Q: A binder for a helical surface that mixes leucines and alanines with charged and polar residues has to pay for the water it displaces with favorable contacts. Which side chains manage that here? The target is Mobilization protein from a Gemmatimonadota bacterium, and the design is a 69-residue minibinder.

The target sequence is: MPRRTTTKLLRLHPEELARIAARAQACGQTPARFIRETALGATPKARQHLDAESVLRTLGRLGRSLEQAARLARSRGDAVLAQRLADALEGHTALVDQVVHDGRPRSRRTSR

The starting binder is: SEEYRERLERILAEMPPEDREFIEFVEEALDKASDDQQELIVGVVASLLLIYGPKNKELIKEAVKVIIS

Predicted complex (target, then binder):
């Protein structure tokens, strides 16, 4: 298996993972590779050092956008929308946390 | 902003034809939006599609409306 200098894995909502897996399969890539290359804007032709920190930075930027939208809804007096966006932000954060936790070496899913 | 819009358009292009009204709504919002608003729209739409998939399009529409209002 190729060795990375820094390992932080991505976990996605099951529905998004299914979509991404289908797209990755069409390109002959794993979902993790597809996500990394898509987030980094890389073409699949070059061997590149994919940086998990860059992928997590991109996910963090998406989360900040969601947080800003929740704050905007609050400032406009739409408490229901603000709460729904805050709940979605919690889901986004949990997804990112799952990605971080699944990236450790010697996880329970060793071998095969 | 053009890079982010292209990324969102690729995601939207994968949606089935029955979501055309939603796609057109997002595209029209992006056309009206300032550069800062476009960046926020792209981030919110991508995040909510990631979390909920295409099944909660009404929440996405409401968030986009707040951003451009």
């Amino acid at each position: 298996m190729p060795r990375r200098t820094t390992t932080k894995l991505l976990r996605l909502h099951p529905e998004e993972l299914a979509r991404i897996a289908a797209r990755a399969q069409a390109c002959g890539q794993t979902p993790a590779r597809f996500i990394r290359e898509t987030a980094l804007g890389a073409t699949p032709k070059a061997r590149q050092h994919l940086d998990a920190e860059s992928v997590l930075r991109t996910l963090g930027r998406l989360g900040r956008s969601l947080e800003q939208a929740a704050r905007l809804a609050r400032s406009r007096g739409d408490a229901v929308l603000a709460q729904r966006l805050a709940d979605a932000l919690e889901g986004h954060t949990a997804l990112v946390d799952q990605v971080v936790h699944d990236g450790r070496p010697r996880s329970r899913r060793t071998s095969r | 902003s053009e890079e982010y819009r292209e990324r969102l358009e690729r995601i939207l292009a994968e949606m089935p034809p029955e979501d055309r009204e939603f796609i057109e709504f997002v595209e029209e919002a992006l056309d009206k939006a300032s550069d800062d608003q476009q960046e926020l729209i792209v981030g919110v739409v991508a995040s909510l599609l990631l979390i909920y998939g295409p099944k909660n399009k009404e929440l996405i529409k409401e968030a986009v409306k707040v951003i451009i209002s």

A: The structures and every effect on binding are computed predictions, with no assay behind them. Each trial makes a substitution in the template, meaning the best design so far, and is judged against it.

Q: How does I51K in the binder affect affinity for the target?

A: Predicted affinity falls sharply. Binder Ile51, in helix 3, rests against target Ala88 and His92, whereas the lysine variant has no reliable bound arrangement. A positive charge may be costly to accommodate there.

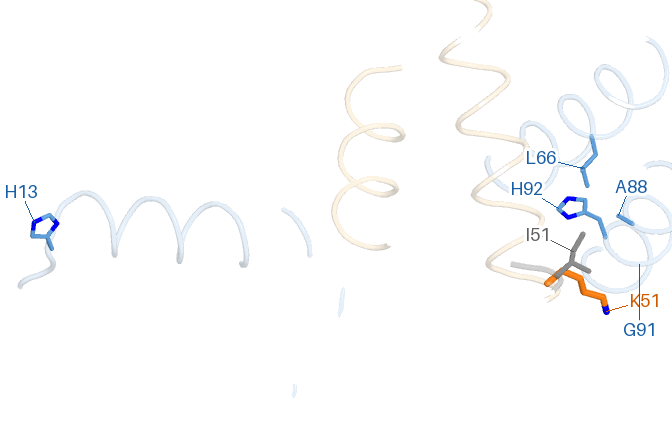
I51K with target Leu66, Ala88, Gly91 and His92; the old side chain is gray, the new one orange and target residues blue. These views use one predicted model apiece and draw its polar contacts as dashes; the text counts only contacts that most of the models share.

Q: What would you anticipate from I51M?

A: Essentially no change in predicted binding, so the template keeps Ile51. Methionine retains target His92 and trades Ala88 for Gly91, while the binder shifts and its Ser47 meets target Leu66. Another uncharged side chain seems acceptable here.

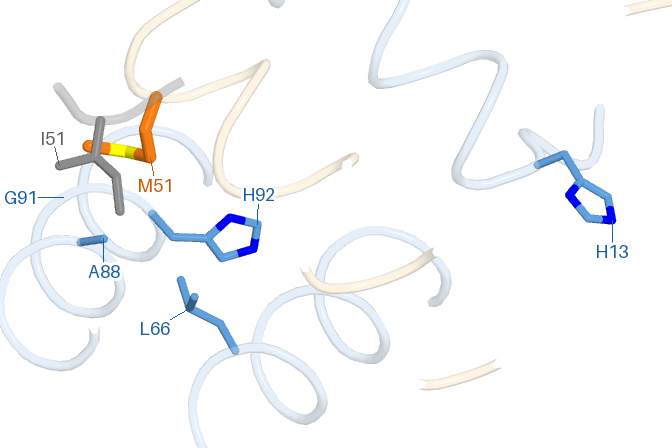
I51M with target Leu66, Ala88, Gly91 and His92.

Q: Does L59N improve recognition of the target?

A: No, predicted recognition is much worse. Binder Leu59, in helix 4, lies against target Arg84 and Leu85; with asparagine, the binder cannot be placed with confidence. A short polar amide is probably a poor partner for a leucine and the hydrocarbon stem of an arginine.

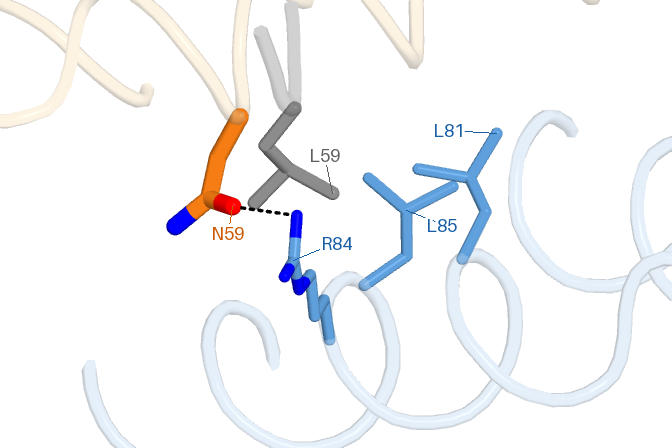
L59N with target Leu81, Arg84 and Leu85.

Q: Is R7Q predicted to strengthen or weaken binding?

A: It is predicted to strengthen it, and Gln7 joins the template. Binder Arg7, in helix 1, has no consistent partner, and glutamine only grazes target Thr38. The binder resettles, bringing its Ser47 against target Leu66. That contact also appears with I51M without benefit, so the contacts do not clearly explain the gain.

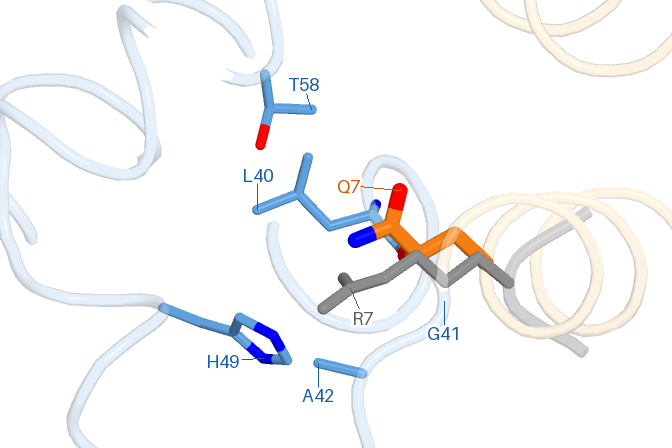
R7Q with target Leu40, Gly41, Ala42, His49 and Thr58, the old binder overlaid on the new pose.

Q: What does I11V do to affinity?

A: It has no discernible effect on computed affinity, and Ile11 stays. This helix 1 isoleucine has no lasting target contact. In a shifted pose, valine meets target Arg23, but binder Tyr4 loses its hydrogen bond and packing with target Arg61. The changes may offset each other, or both may matter little.

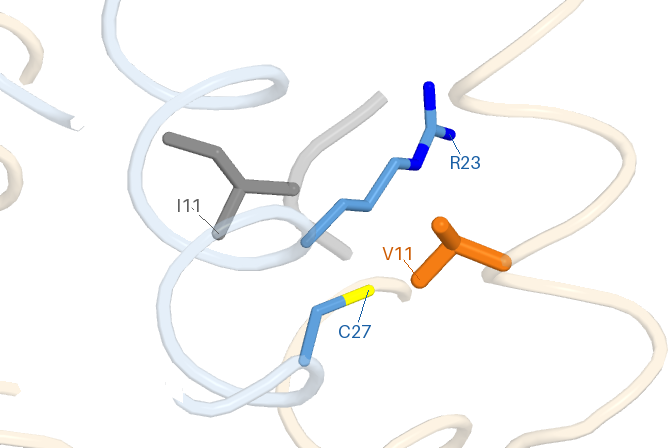
I11V with target Arg23 and Cys27, the old binder overlaid on the new pose.

Q: What outcome would you expect from A46G?

A: A decline in predicted binding. Alanine and glycine at this helix 3 position both just brush target Leu62, but the binder moves and its Tyr4 parts from target Arg61. Glycine favors helices less than alanine does, so it may loosen the helix facing the target.

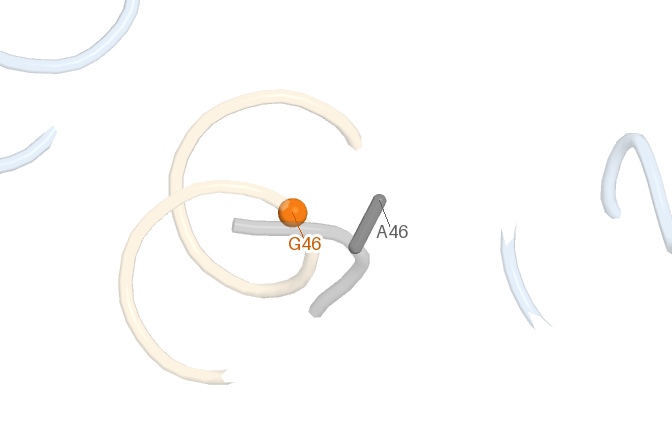
A46G, the old binder overlaid on the new pose, with no target residue near enough to draw.

Q: Does E14R give better recognition?

A: No, modelled recognition worsens. Binder Glu14, in helix 1, leans on target Phe34, while arginine finds no regular partner. Losing that contact may contribute, as may turning a negative charge positive near an arginine-rich target.

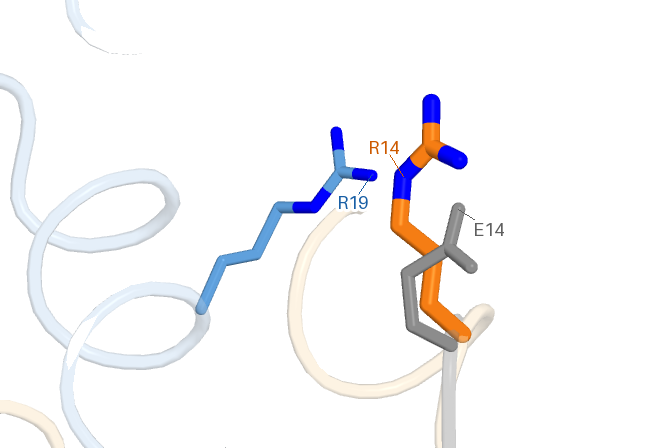
E14R with target Arg19, the old binder overlaid on the new pose.

Q: Should I51N strengthen or weaken binding?

A: Neither; predicted binding stays about the same, and Ile51 remains. Asparagine gives up target Ala88 but stays against His92, hydrogen bonding to its side chain and backbone. As the pose adjusts, binder Glu14 gains a salt bridge to target Arg23, and binder Tyr4 leaves target Arg61. The new polar bonds plausibly compensate for the lost contacts.

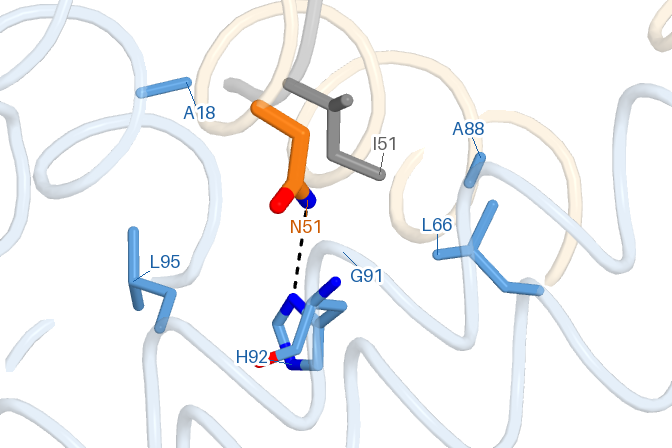
I51N with target Ala88, Gly91, His92 and Leu95.

Q: How does affinity respond to L48E?

A: Predicted affinity drops steeply. Binder Leu48, in helix 3, sits against target Leu66, and the glutamate variant has no dependable pose. A carboxylate probably has to shed water here and receives no polar partner from leucine in return.

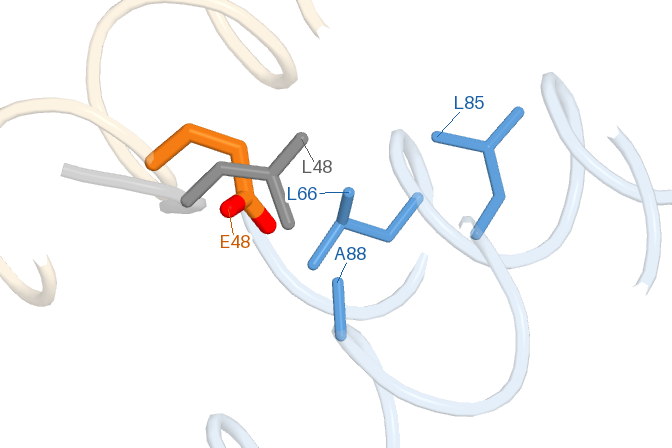
L48E with target Leu66, Leu85 and Ala88.

Q: And what would you anticipate with I67R?

A: A large decline in predicted binding. Binder Ile67, in helix 4, only skims target Leu72, yet arginine leaves the binder's placement uncertain. So light a contact hardly explains the loss, though a long charged side chain might disturb the binder's own packing or its approach to the target.

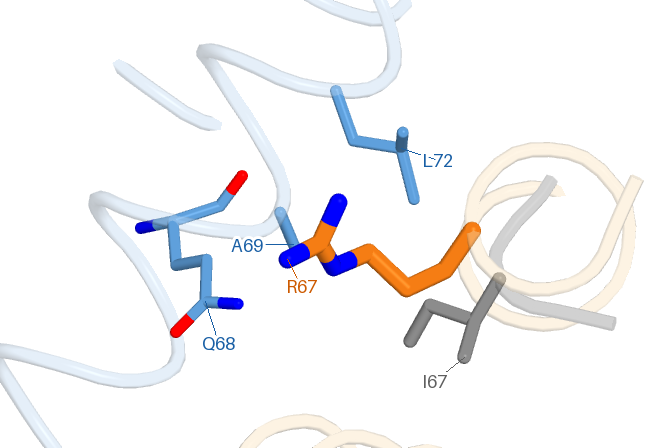
I67R with target Gln68, Ala69 and Leu72, the variant overlaid on the earlier pose.

Q: Is the target recognized better with L48N?

A: No, recognition is predicted to be far poorer. Once binder Leu48 no longer meets target Leu66, a convincing complex again fails to emerge. Asparagine is neutral, so charge alone cannot explain both results; the position appears to need a nonpolar side chain.

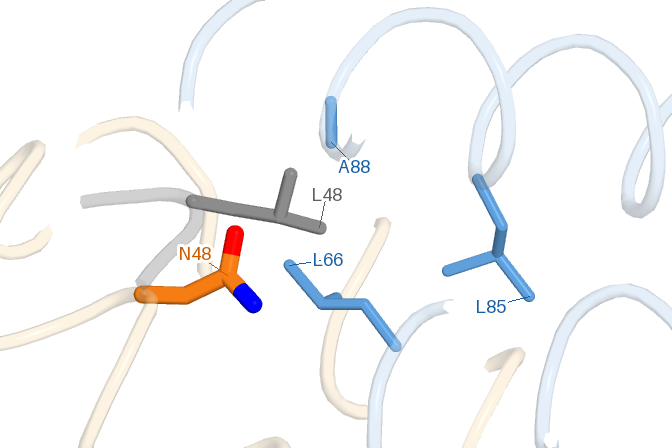
L48N with target Leu66, Leu85 and Ala88.

Q: Which way does L50R move binding?

A: It is predicted to weaken it. Binder Leu50, in helix 3, lightly contacts target Ala21, Leu62 and Leu95, while arginine keeps no stable contact. The binder shifts, and its Tyr52 exchanges packing against target Ala88 for a hydrogen bond to the backbone of target His92. That nonpolar patch presumably suits leucine better than a charged group.

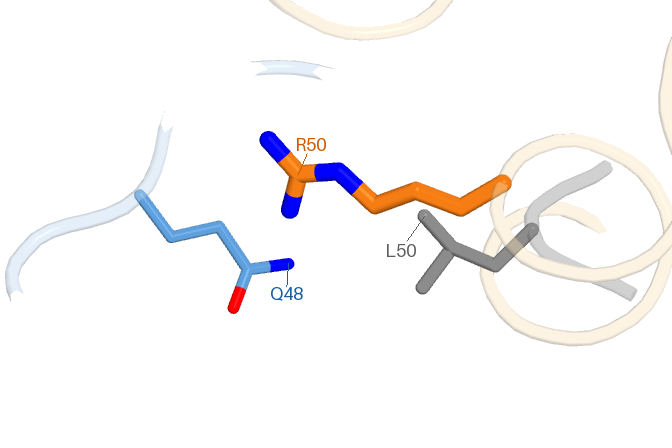
L50R with target Gln48, the old binder overlaid on the new pose.

Q: What is the effect of E39R on affinity?

A: Computed affinity decreases. Binder Glu39, in helix 3, forms a salt bridge with target Arg61, whereas arginine merely grazes target Ser65. The pose changes, and binder Tyr4 loses its hydrogen bond to Arg61. Replacing an attraction with like charges is the likely cost.

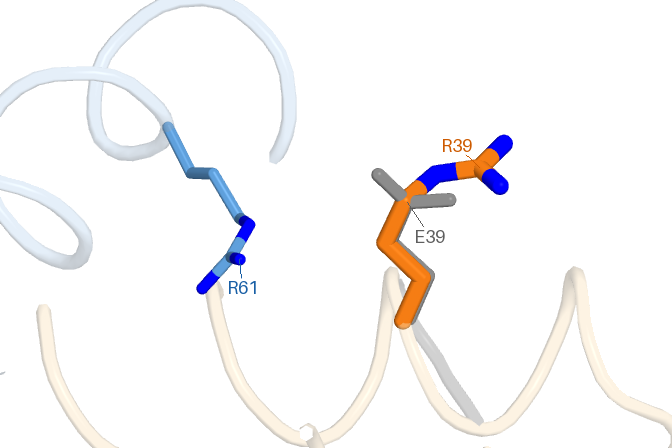
E39R with target Arg61, the old binder overlaid on the new pose.

Q: What would you expect of R10K?

A: Essentially no change in modelled binding, so Arg10 stays. This helix 1 arginine scarcely reaches target Thr38, and lysine keeps the charge without a steady partner. With a shift in pose, binder Leu48 gains target Leu85 while binder Tyr4 loses target Arg61, suggesting that the Tyr4 contact is replaceable.

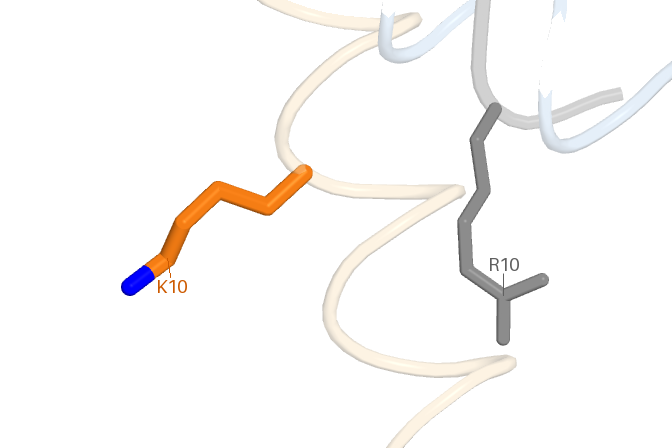
R10K, the old binder overlaid on the new pose, with no target residue near enough to draw.

Q: Does Y52F confer improved recognition?

A: No, predicted recognition worsens. Both rings at this helix 3 position lie against target Ala88, so the contacts leave the result unexplained. The only chemical difference is tyrosine's hydroxyl, which might help through solvation or within the binder.

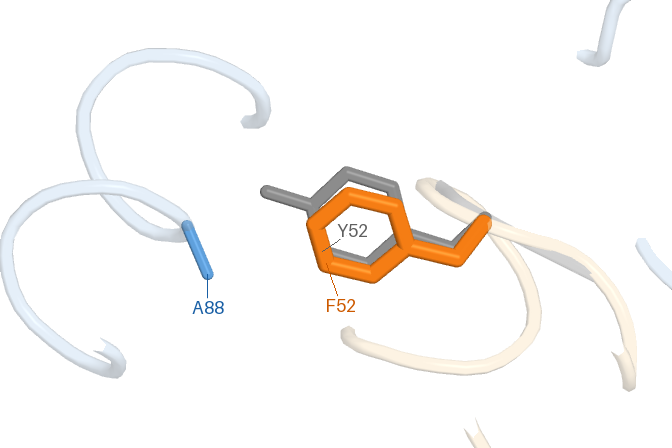
Y52F with target Ala88, the old binder overlaid on the new pose.

Q: Is G43W expected to strengthen or weaken binding?

A: It is expected to weaken it greatly. Binder Gly43, in helix 3, just reaches target Leu62 and Ser65, and with tryptophan no trustworthy pose is found. The bulky indole probably exceeds the room between the helices.

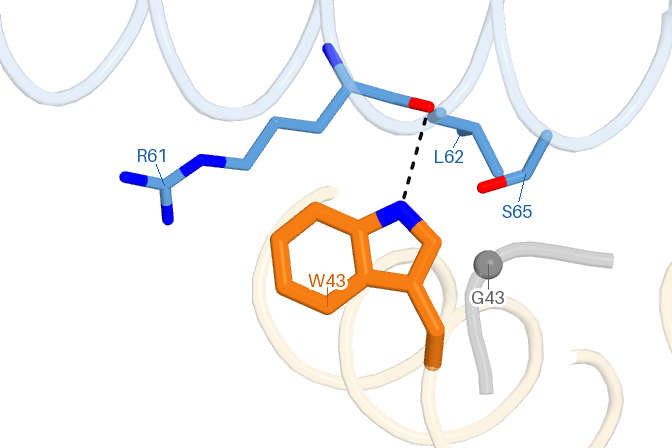
G43W with target Arg61, Leu62 and Ser65.

Q: How does G43N affect affinity?

A: Predicted affinity increases, and Asn43 joins Gln7 in the template. Where glycine makes only glancing contact, asparagine fits against target Leu62 and Ser65 and hydrogen bonds to Ser65. A modest amide seems to fill space that cannot hold tryptophan. The pose also changes: binder Val66 gains packing with target Arg76, while binder Tyr4 and Ser47 lose target Arg61 and Leu66, respectively.

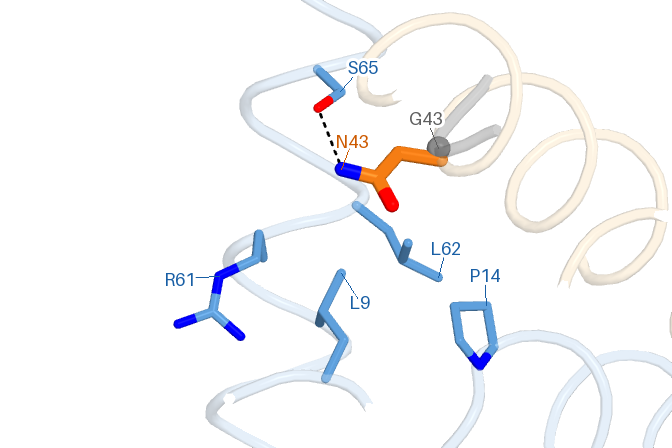
G43N with target Arg61, Leu62 and Ser65, the old binder overlaid on the new pose.

Q: What outcome do you anticipate for I51T?

A: Essentially no change in predicted binding, and the template retains Ile51. The binder shifts, and threonine meets target Gly91 instead of Ala88 and His92. Together with methionine and asparagine, this suggests a position that accepts varied neutral side chains, although it rejects lysine.

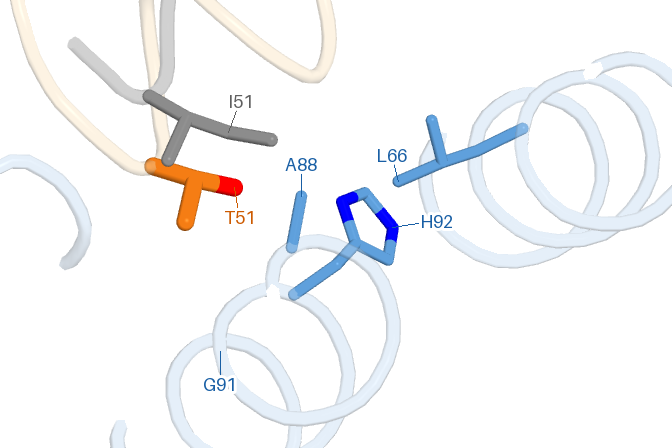
I51T with target Leu66, Ala88, Gly91 and His92.

Q: Does N56W improve recognition?

A: No, computed recognition is much worse. Binder Asn56, in the loop between helices 3 and 4, hydrogen bonds to target Arg84; tryptophan only rests against it. In the altered pose, binder Tyr4 regains target Arg61, but binder Ala46 and Ile51 lose target Leu62 and Ala88, respectively, and binder Ser47 loses a hydrogen bond to target His92. The large ring appears both to remove a polar anchor and to displace helix 3.

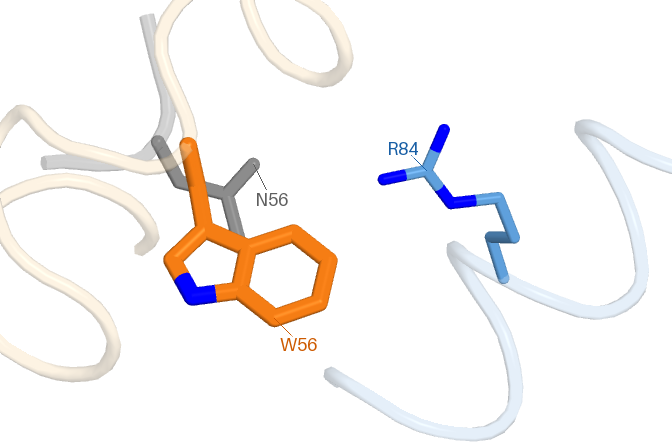
N56W with target Arg84.

Q: Which design is best overall?

A: The one carrying R7Q and G43N. It is predicted to bind far better than the starting design, and its interface is modelled with confidence.

Its sequence is: SEEYREQLERILAEMPPEDREFIEFVEEALDKASDDQQELIVNVVASLLLIYGPKNKELIKEAVKVIIS

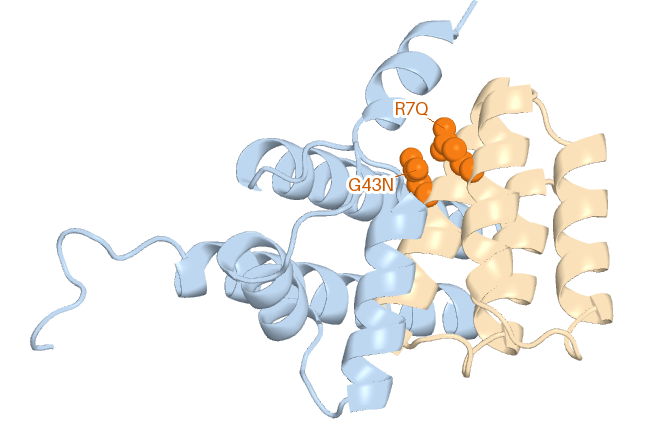
The whole final complex, with the target pale blue, the binder pale orange and the side chains from R7Q and G43N as orange spheres.

Q: What does this target want from a binder?

A: The predictions favor a largely nonpolar face on helices 3 and 4. Binder Leu48 covers target Leu66 and Leu85, binder Leu59 meets target Arg84 and Leu85, and binder Leu50 and Ile67 reach target Leu95 and Ala69, respectively. Every polar or charged replacement tried at these positions lowers predicted binding. Binder Leu40, Val44, Glu62, Ala63, Val66 and Ser69 extend the interface, but their preferences are untested.

Polar side chains are favored where they have partners: binder Asn43 with target Ser65, binder Asn56 with target Arg84 and, judging from an earlier template, binder Glu39 with target Arg61. For less clear reasons, the predictions also prefer the binder's Gln7, Glu14, Ala46 and Tyr52 to the alternatives tried. Binder position 51 is permissive, accepting isoleucine, methionine, asparagine or threonine.

They argue against tryptophan at binder positions 43 and 56, glycine at 46, and a positive charge at 7, 14, 39, 50, 51 or 67.